Interviewer: The target is the 8-oxo-dGTP pyrophosphatase MutT, a NUDIX enzyme from Acidimicrobiales, and the binder is a nanobody, numbered sequentially along its chain.

Target: MTEPNWREATRGLVIDEDDRLLMVKYVFPSGDVRWGTPGGGLDPGEDHIVGLHRELHEELGLTGATIGPHVWDRRHLFPMLTGHDGQRERYFLVRVGHFDPVPAIGWEQMRAEFLHDVRWWTVDELDASPESCIPNRLTTHLRTLLTDGPPPSPIDISD

Starting design: QVQLVESGGGLVQPGGSLRLSCAASGFSITKFWMYWVRQAPGKGPEWLSHMSPDGSLIKYTDSVKGRFTISRDNAKNTLYLQMNSLKPDDTAVYYCVALFEGIPEINYWGQGTQVTVSS

Computed backbone of the complex, before any changes:
Amino acid sequence: MTEPNWREATRGLVIDEDDRLLMVKYVFPSGDVRWGTPGGGLDPGEDHIVGLHRELHEELGLTGATIGPHVWDRRHLFPMLTGHDGQRERYFLVRVGHFDPVPAIGWEQMRAEFLHDVRWWTVDELDASPESCIPNRLTTHLRTLLTDGPPPSPIDISD
Amino acid sequence: QVQLVESGGGLVQPGGSLRLSCAASGFSITKFWMYWVRQAPGKGPEWLSHMSPDGSLIKYTDSVKGRFTISRDNAKNTLYLQMNSLKPDDTAVYYCVALFEGIPEINYWGQGTQVTVSS
């Protein structure tokens, strides 16, 4: 049985004591804008937890956080007609005290990856915002997580 | 400003070879999955090959496996497709496609280059 060749990625739901979610803003040369969660692809030999610590440090300056449970899975096949490959993301709950994020790699390097801002959002702000977020239906899934707590096994939030 | 430009197409006899190039400008391909896709007249797009941003994952559709080789040179911001043992069925417009790492909704297409395999 041939499995798709997945790009493995790791994401953090970084949430402070007031249930604000820390998000990163992508601005692409095409003019597209998207808000997403901090994280990215795994480096060779990394597991998801090691990769997440690296990404949180790079993008937010966050060190020493306890990585909580794996709460969501997201898969997407690339939109070529074959469905041969795609990306799999694991989302981890990361409870922290509120802090002012400062990317450890600096803003020049962040912009080289199309990252232009890092910002705390309340769930209500996200709900009211016309700006596009990744993943789809983020606020719905986030409200469930905050109300019900971590599920006993990761929820598939793929579209 | 964002642009992918394919080159290297042309007319070739069956059994011949061509090397396609795809030069990117206005962005760096280092964080992109890179694809070769072709479209023959009157048909839908056909995925041929792709490569992960770091080059560690490479895949080919069965009809080109063993004949085509994808490669990238991130320093030159360029993707390549070496096509050997060309057949008339390979006649198509060949497109380079870049998908942003982790957000496939962000994708860029080149204008295409014509490959014609004919006696």
């Amino acid at each position: 049985m041939t499995e798709p060749n997945w790009r493995e990625a790791t994401r953090g739901l970084v949430i402070d004591e007031d249930d604000r979610l820390l998000m990163v803003k992508y601005v692409f040369p095409s003019g597209d804008v998207r808000w997403g969660t901090p994280g990215g692809g795994l480096d060779p030999g990394e597991d998801h937890i090691v990769g997440l610590h690296r990404e949180l440090h790079e993008e937010l300056g966050l060190t020493g956080a306890t990585i909580g449970p794996h709460v969501w899975d997201r898969r997407h096949l690339f939109p070529m007609l074959t469905g041969h490959d795609g990306q799999r993301e694991r989302y981890f709950l990361v409870r922290v005290g509120h802090f002012d994020p400062v990317p450890a790699i600096g803003w020049e390097q962040m912009r080289a990856e199309f990252l232009h801002d890092v910002r705390w959002w309340t769930v209500d702000e996200l709900d009211a915002s016309p700006e596009s977020c990744i993943p789809n239906r983020l606020t719905t899934h986030l409200r469930t997580l905050l109300t019900d707590g971590p599920p006993p096994s990761p929820i598939d939030i793929s579209d | 400003q964002v642009q992918l430009v394919e080159s290297g197409g042309g007319l070739v006899q069956p059994g011949g070879s061509l090397r396609l190039s795809c030069a990117a400008s206005g962005f760096s391909i280092t964080k992109f999955w890179m694809y070769w896709v072709r479209q023959a007249p009157g048909k839908g797009p056909e995925w041929l090959s792709h490569m992960s941003p770091d080059g560690s994952l490479i895949k080919y559709t069965d009809s080109v496996k063993g004949r085509f080789t994808i490669s990238r040179d991130n320093a030159k911001n360029t993707l390549y497709l070496q096509m050997n043992s060309l057949k008339p069925d390979d006649t198509a417009v060949y497109y380079c496609v870049a998908l942003f790492e982790g957000i496939p909704e962000i994708n860029y297409w080149g204008q295409g280059t014509q490959v014609t395999v004919s006696s």

How does the nanobody sit?

Designer: Its CDR3 lies across target strand residues Y26 and F28 and reaches loop residue F78. CDR1 meets the target's E113 and F114, while framework residues lean against the target loop around M80 and L81. The structures, like every gain, loss or tie described here, are computed estimates rather than measurements. Each design is compared with the reference, the best so far, and replaces it only by ranking better.

Interviewer: Binder F32, in CDR1, rests against target F114. What does F32->K do?

Designer: The design ranks worse, and its placement becomes uncertain. Lysine probably makes a poor substitute for a ring in this aromatic pairing.

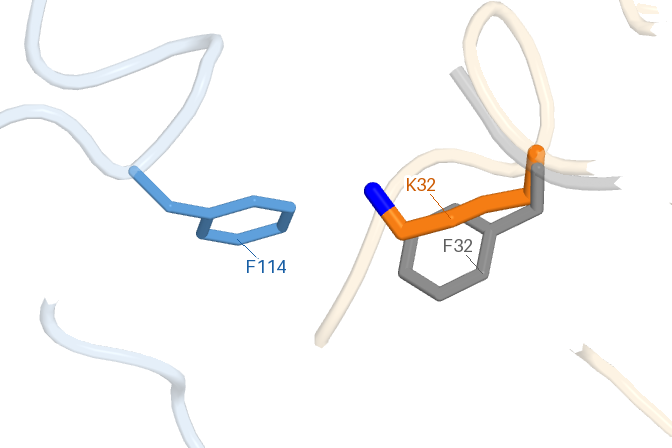
F32->K near target F114, with the variant laid onto the earlier pose, the old side chain gray, the new one orange and the target blue. Here and below, any dashes link polar atoms that lie close in one sampled model; the discussion ignores those that don't recur across predictions.

Interviewer: G102 in CDR3 only grazes target R7, R11, Q87 and E89. What about G102->A?

Designer: Predicted affinity is essentially unchanged, so glycine stays. Alanine brushes target R11, Y26 and R74, apparently fitting without gaining much.

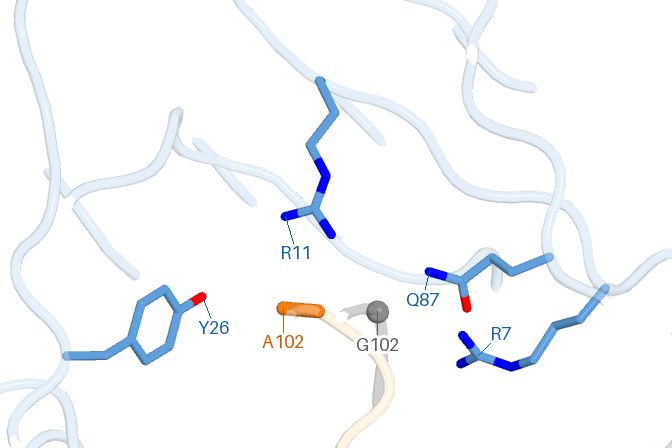
G102->A with target R7, R11, Y26 and Q87.

Interviewer: Its neighbor E101 forms a salt bridge with target R7. How does E101->D fare?

Designer: It ranks about the same. Aspartate keeps the bridge, so the shorter acid seems to suffice, and binder F27 picks up target P29.

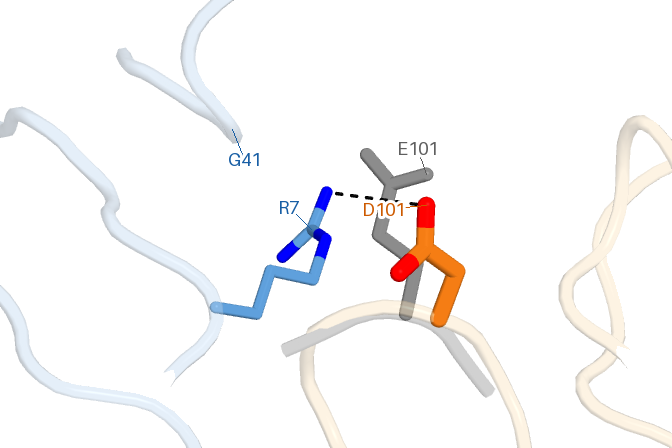
E101->D with target R7 and G41.

Interviewer: L99, also in CDR3, lies against target F78. What happens with L99->Y?

Designer: The modelled interface holds level. Tyrosine reaches target P79 as well as F78, and binder F27 again meets P29. There seems to be room for a ring, but no clear reward.

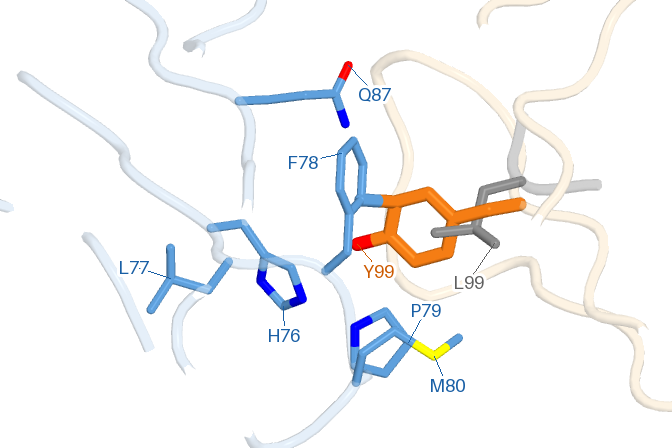
L99->Y with target H76, L77, F78, P79, M80 and Q87.

Interviewer: Y35 in CDR1 touches target F78 and M80. And Y35->L?

Designer: Predicted affinity rises, and this design becomes the reference. Leucine contacts target M80 and L81, and binder W33, H50 and L99 now reach L81 too. The smaller side chain may let that target leucine settle into a largely hydrophobic cradle, outweighing the lost salt bridge between binder E105 and target R74.

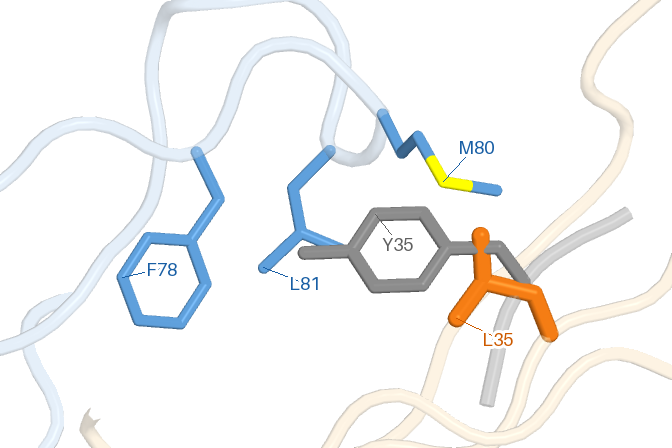
Y35->L with target F78, M80 and L81.

Interviewer: I106 in CDR3 sits against target F28 and D32. What comes of I106->R?

Designer: The design ranks far worse, with no dependable binding pose. Arginine might seem a partner for D32, but it likely sacrifices hydrophobic cover of F28 and brings positive charge near target R34.

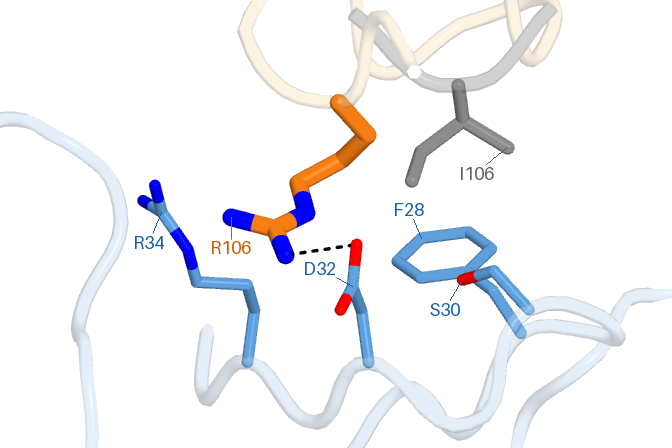
I106->R with target F28, S30, D32 and R34.

Interviewer: Binder I103 contacts target Y26, F28, R34 and I134. What about I103->T?

Designer: That change is predicted to weaken binding, and the nanobody's position is left in doubt. Threonine keeps the branched shape but introduces a hydroxyl, which this mostly nonpolar patch probably accommodates poorly.

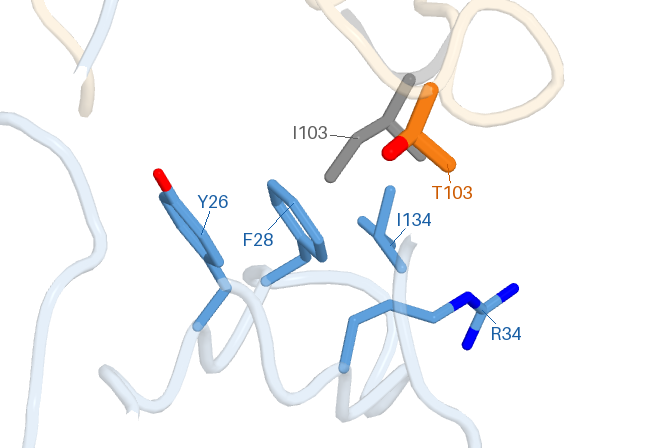
I103->T with target Y26, F28, R34 and I134.

Interviewer: In the current reference, binder L99 touches target M80 and L81. How does L99->P do?

Designer: Predicted affinity falls sharply, and no reliable pose emerges. Since tyrosine is tolerated here in the starting design, the trouble may be proline itself, which removes a backbone hydrogen-bond donor and constrains the base of CDR3.

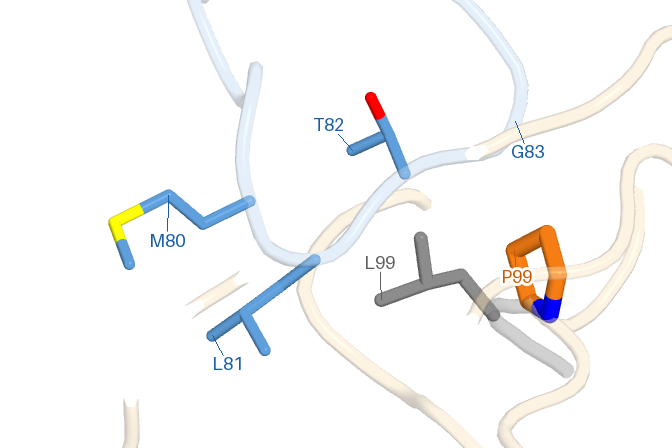
L99->P with target M80, L81, T82 and G83.

Interviewer: L57 in CDR2 lies beside target N5 and W6. What does L57->Y bring?

Designer: The ranking hardly moves, so leucine stays. Tyrosine hydrogen-bonds to N5 and the pose shifts. Among other exchanges, binder K31 gains a salt bridge with target E113, while binder W33 loses target R7 and L81. Gains and losses seem to cancel.

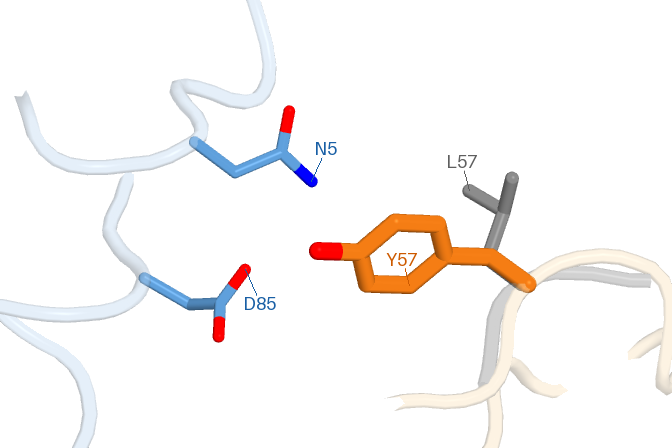
L57->Y with target N5 and D85, the old binder laid onto the new pose.

Interviewer: P53, also in CDR2, makes only glancing contact with target R7. What about P53->R?

Designer: The modelled interface improves greatly, making this the new reference, with Y35->L retained. Arginine forms a salt bridge with E113 on a target helix. The pose shifts, bringing binder K31 against target F114 and binder F27 from F114 to P29. The charge pair is the likely driver, though the repositioning may contribute.

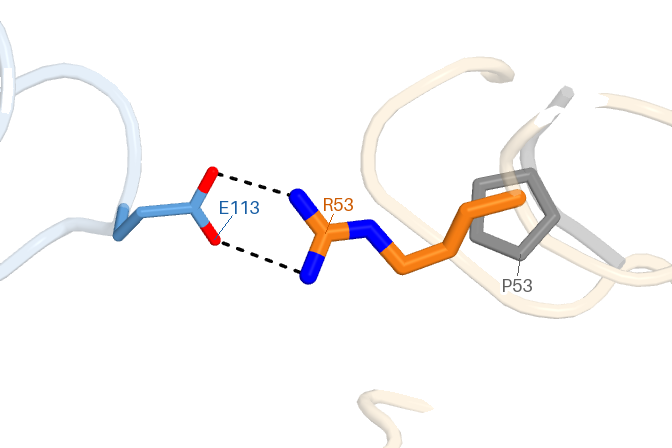
P53->R with target E113, the old binder laid onto the new pose.

Interviewer: P104 in CDR3 nestles against target H76 and F78. What follows from P104->G?

Designer: Predicted affinity decreases steeply. Glycine merely skims target R34, H76 and I134. Binder E105 gains a backbone hydrogen bond to R34 but loses its salt bridge with target R74, which the reference has regained. Proline probably supplies both a nonpolar surface and the stiffness that shapes the loop.

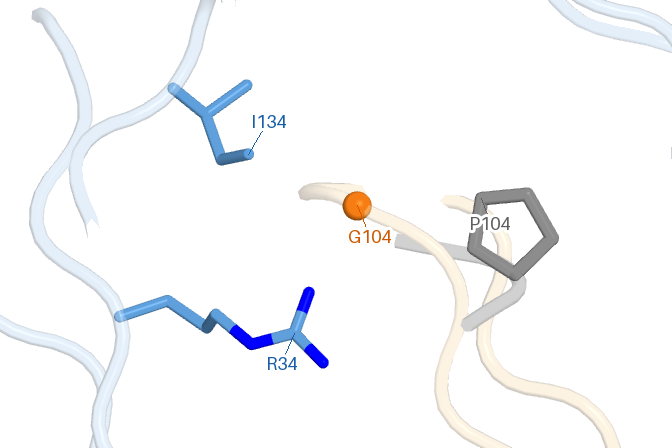
P104->G with target R34 and I134, the old binder laid onto the new pose.

Interviewer: F27 in CDR1 now rests on target P29. And F27->S?

Designer: It ranks much worse, and the complex cannot be placed with confidence. Serine presumably cannot cover the proline as an aromatic ring does, and the phenylalanine may also support CDR1 itself.

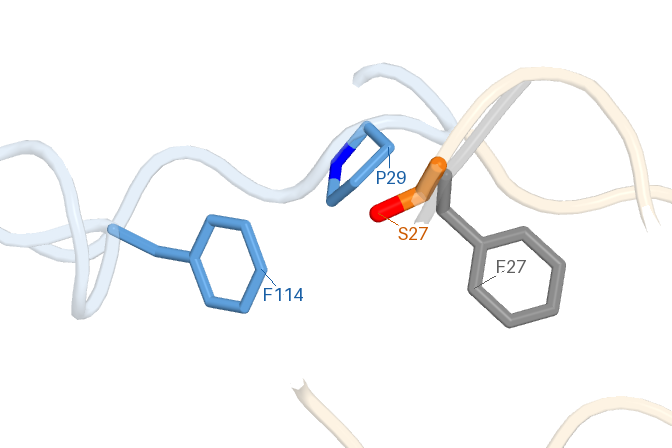
F27->S with target P29 and F114, the variant laid onto the earlier pose.

Interviewer: Binder G102 now makes a backbone hydrogen bond to target Q87. What does G102->A do in this setting?

Designer: Here it is predicted to strengthen binding, and it joins the reference. The hydrogen bond persists, and binder P104 gains target P79. Alanine may steady a loop conformation that now fits the target, which could explain why the same change is neutral in the starting design.

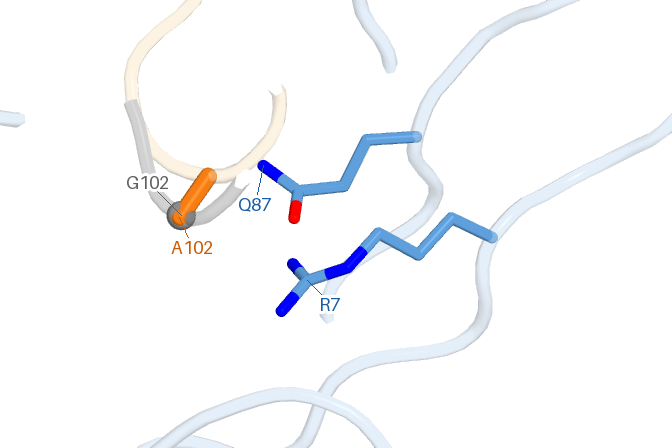
G102->A with target R7 and Q87.

Interviewer: Binder R53 pairs with target E113. What happens with R53->E?

Designer: Predicted affinity decreases. Glutamate finds no lasting contact with the target, as expected for an acid facing another acid. That supports the idea that arginine's advantage over proline involves its charge.

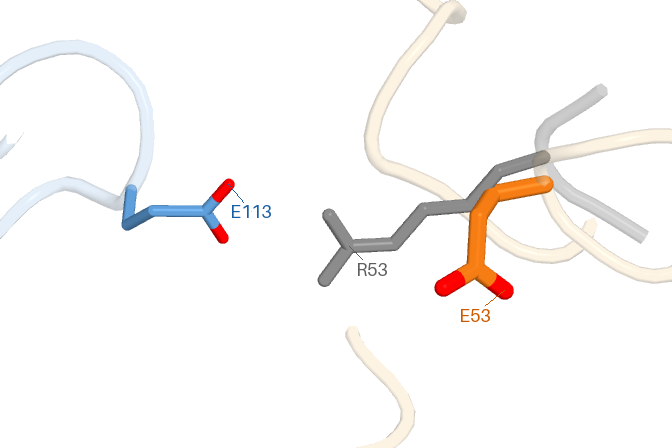
R53->E with target E113.

Interviewer: Binder E101 at this point lies against target R7 and F78. How about E101->L?

Designer: The modelled interface deteriorates. Leucine touches the same residues, but binder W33 loses target F78 and D85, and binder W47 loses target H84. Given that aspartate is tolerated earlier, negative charge near R7 may matter even without a steady salt bridge.

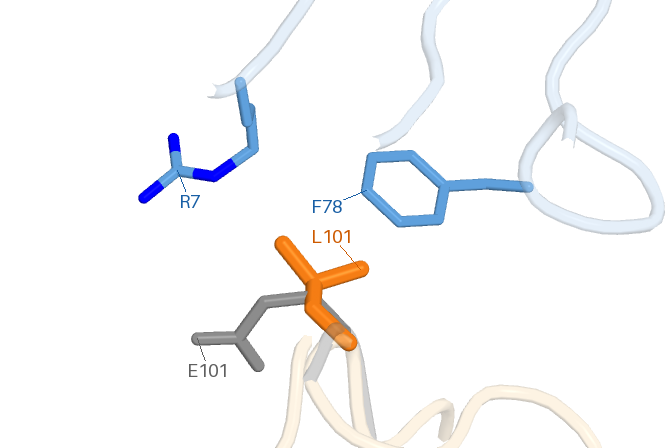
E101->L with target R7 and F78.

Interviewer: Binder I103 sits among target Y26, F28 and I134. What does I103->V do?

Designer: Predicted affinity stays about level, and isoleucine is kept. Valine holds the same partners, while binder E105 gains target H76 and binder P104 loses target P79. Valine and threonine are similar in size, so threonine's poorer result probably reflects polarity.

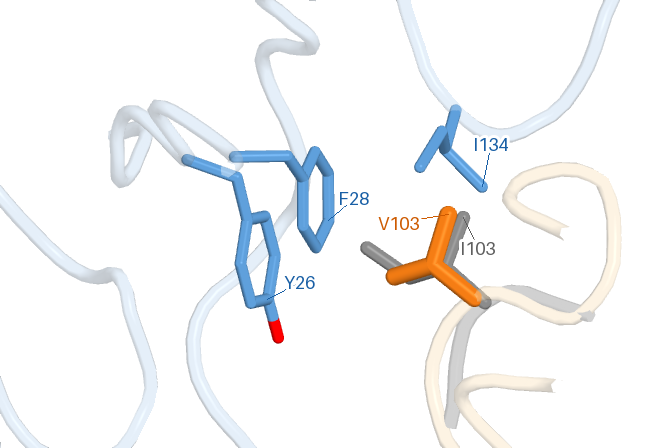
I103->V with target Y26, F28 and I134.

Interviewer: Which design is best overall?

Designer: The one carrying Y35->L + P53->R + G102->A. It ranks far better than the start, and its interface is predicted with confidence.

Final design: QVQLVESGGGLVQPGGSLRLSCAASGFSITKFWMLWVRQAPGKGPEWLSHMSRDGSLIKYTDSVKGRFTISRDNAKNTLYLQMNSLKPDDTAVYYCVALFEAIPEINYWGQGTQVTVSS

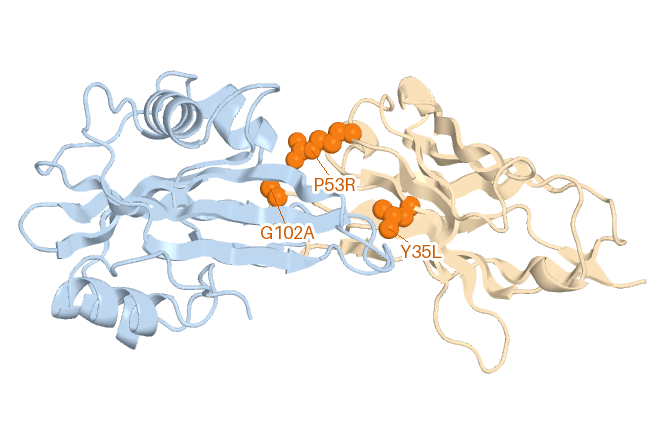
The final complex, with the target pale blue, the binder pale orange and the side chains that differ from the start as orange spheres.

Interviewer: So what does this target want from a binder?

Designer: The predictions favor hydrophobic coverage with well-placed charges around it. The target's Y26, F28 and I134 patch suits binder F100, isoleucine or valine at 103, and isoleucine at 106. Target H76, F78 and P79 suit proline at binder 104, with alanine at 102 helping once the other two changes are present. Leucine at binder 35 is preferred over tyrosine beside target L81, and aromatic rings at binder 27 and 32 suit target P29 and F114.

For charge, they favor arginine at binder 53 opposite target E113, and an acid at binder 101 near target R7. They argue against polar or charged replacements at binder 27, 32, 103 and 106, an acid at 53, leucine at 101, proline at 99 and glycine at 104. Extra bulk at binder 57 or 99 brings no clear predicted benefit.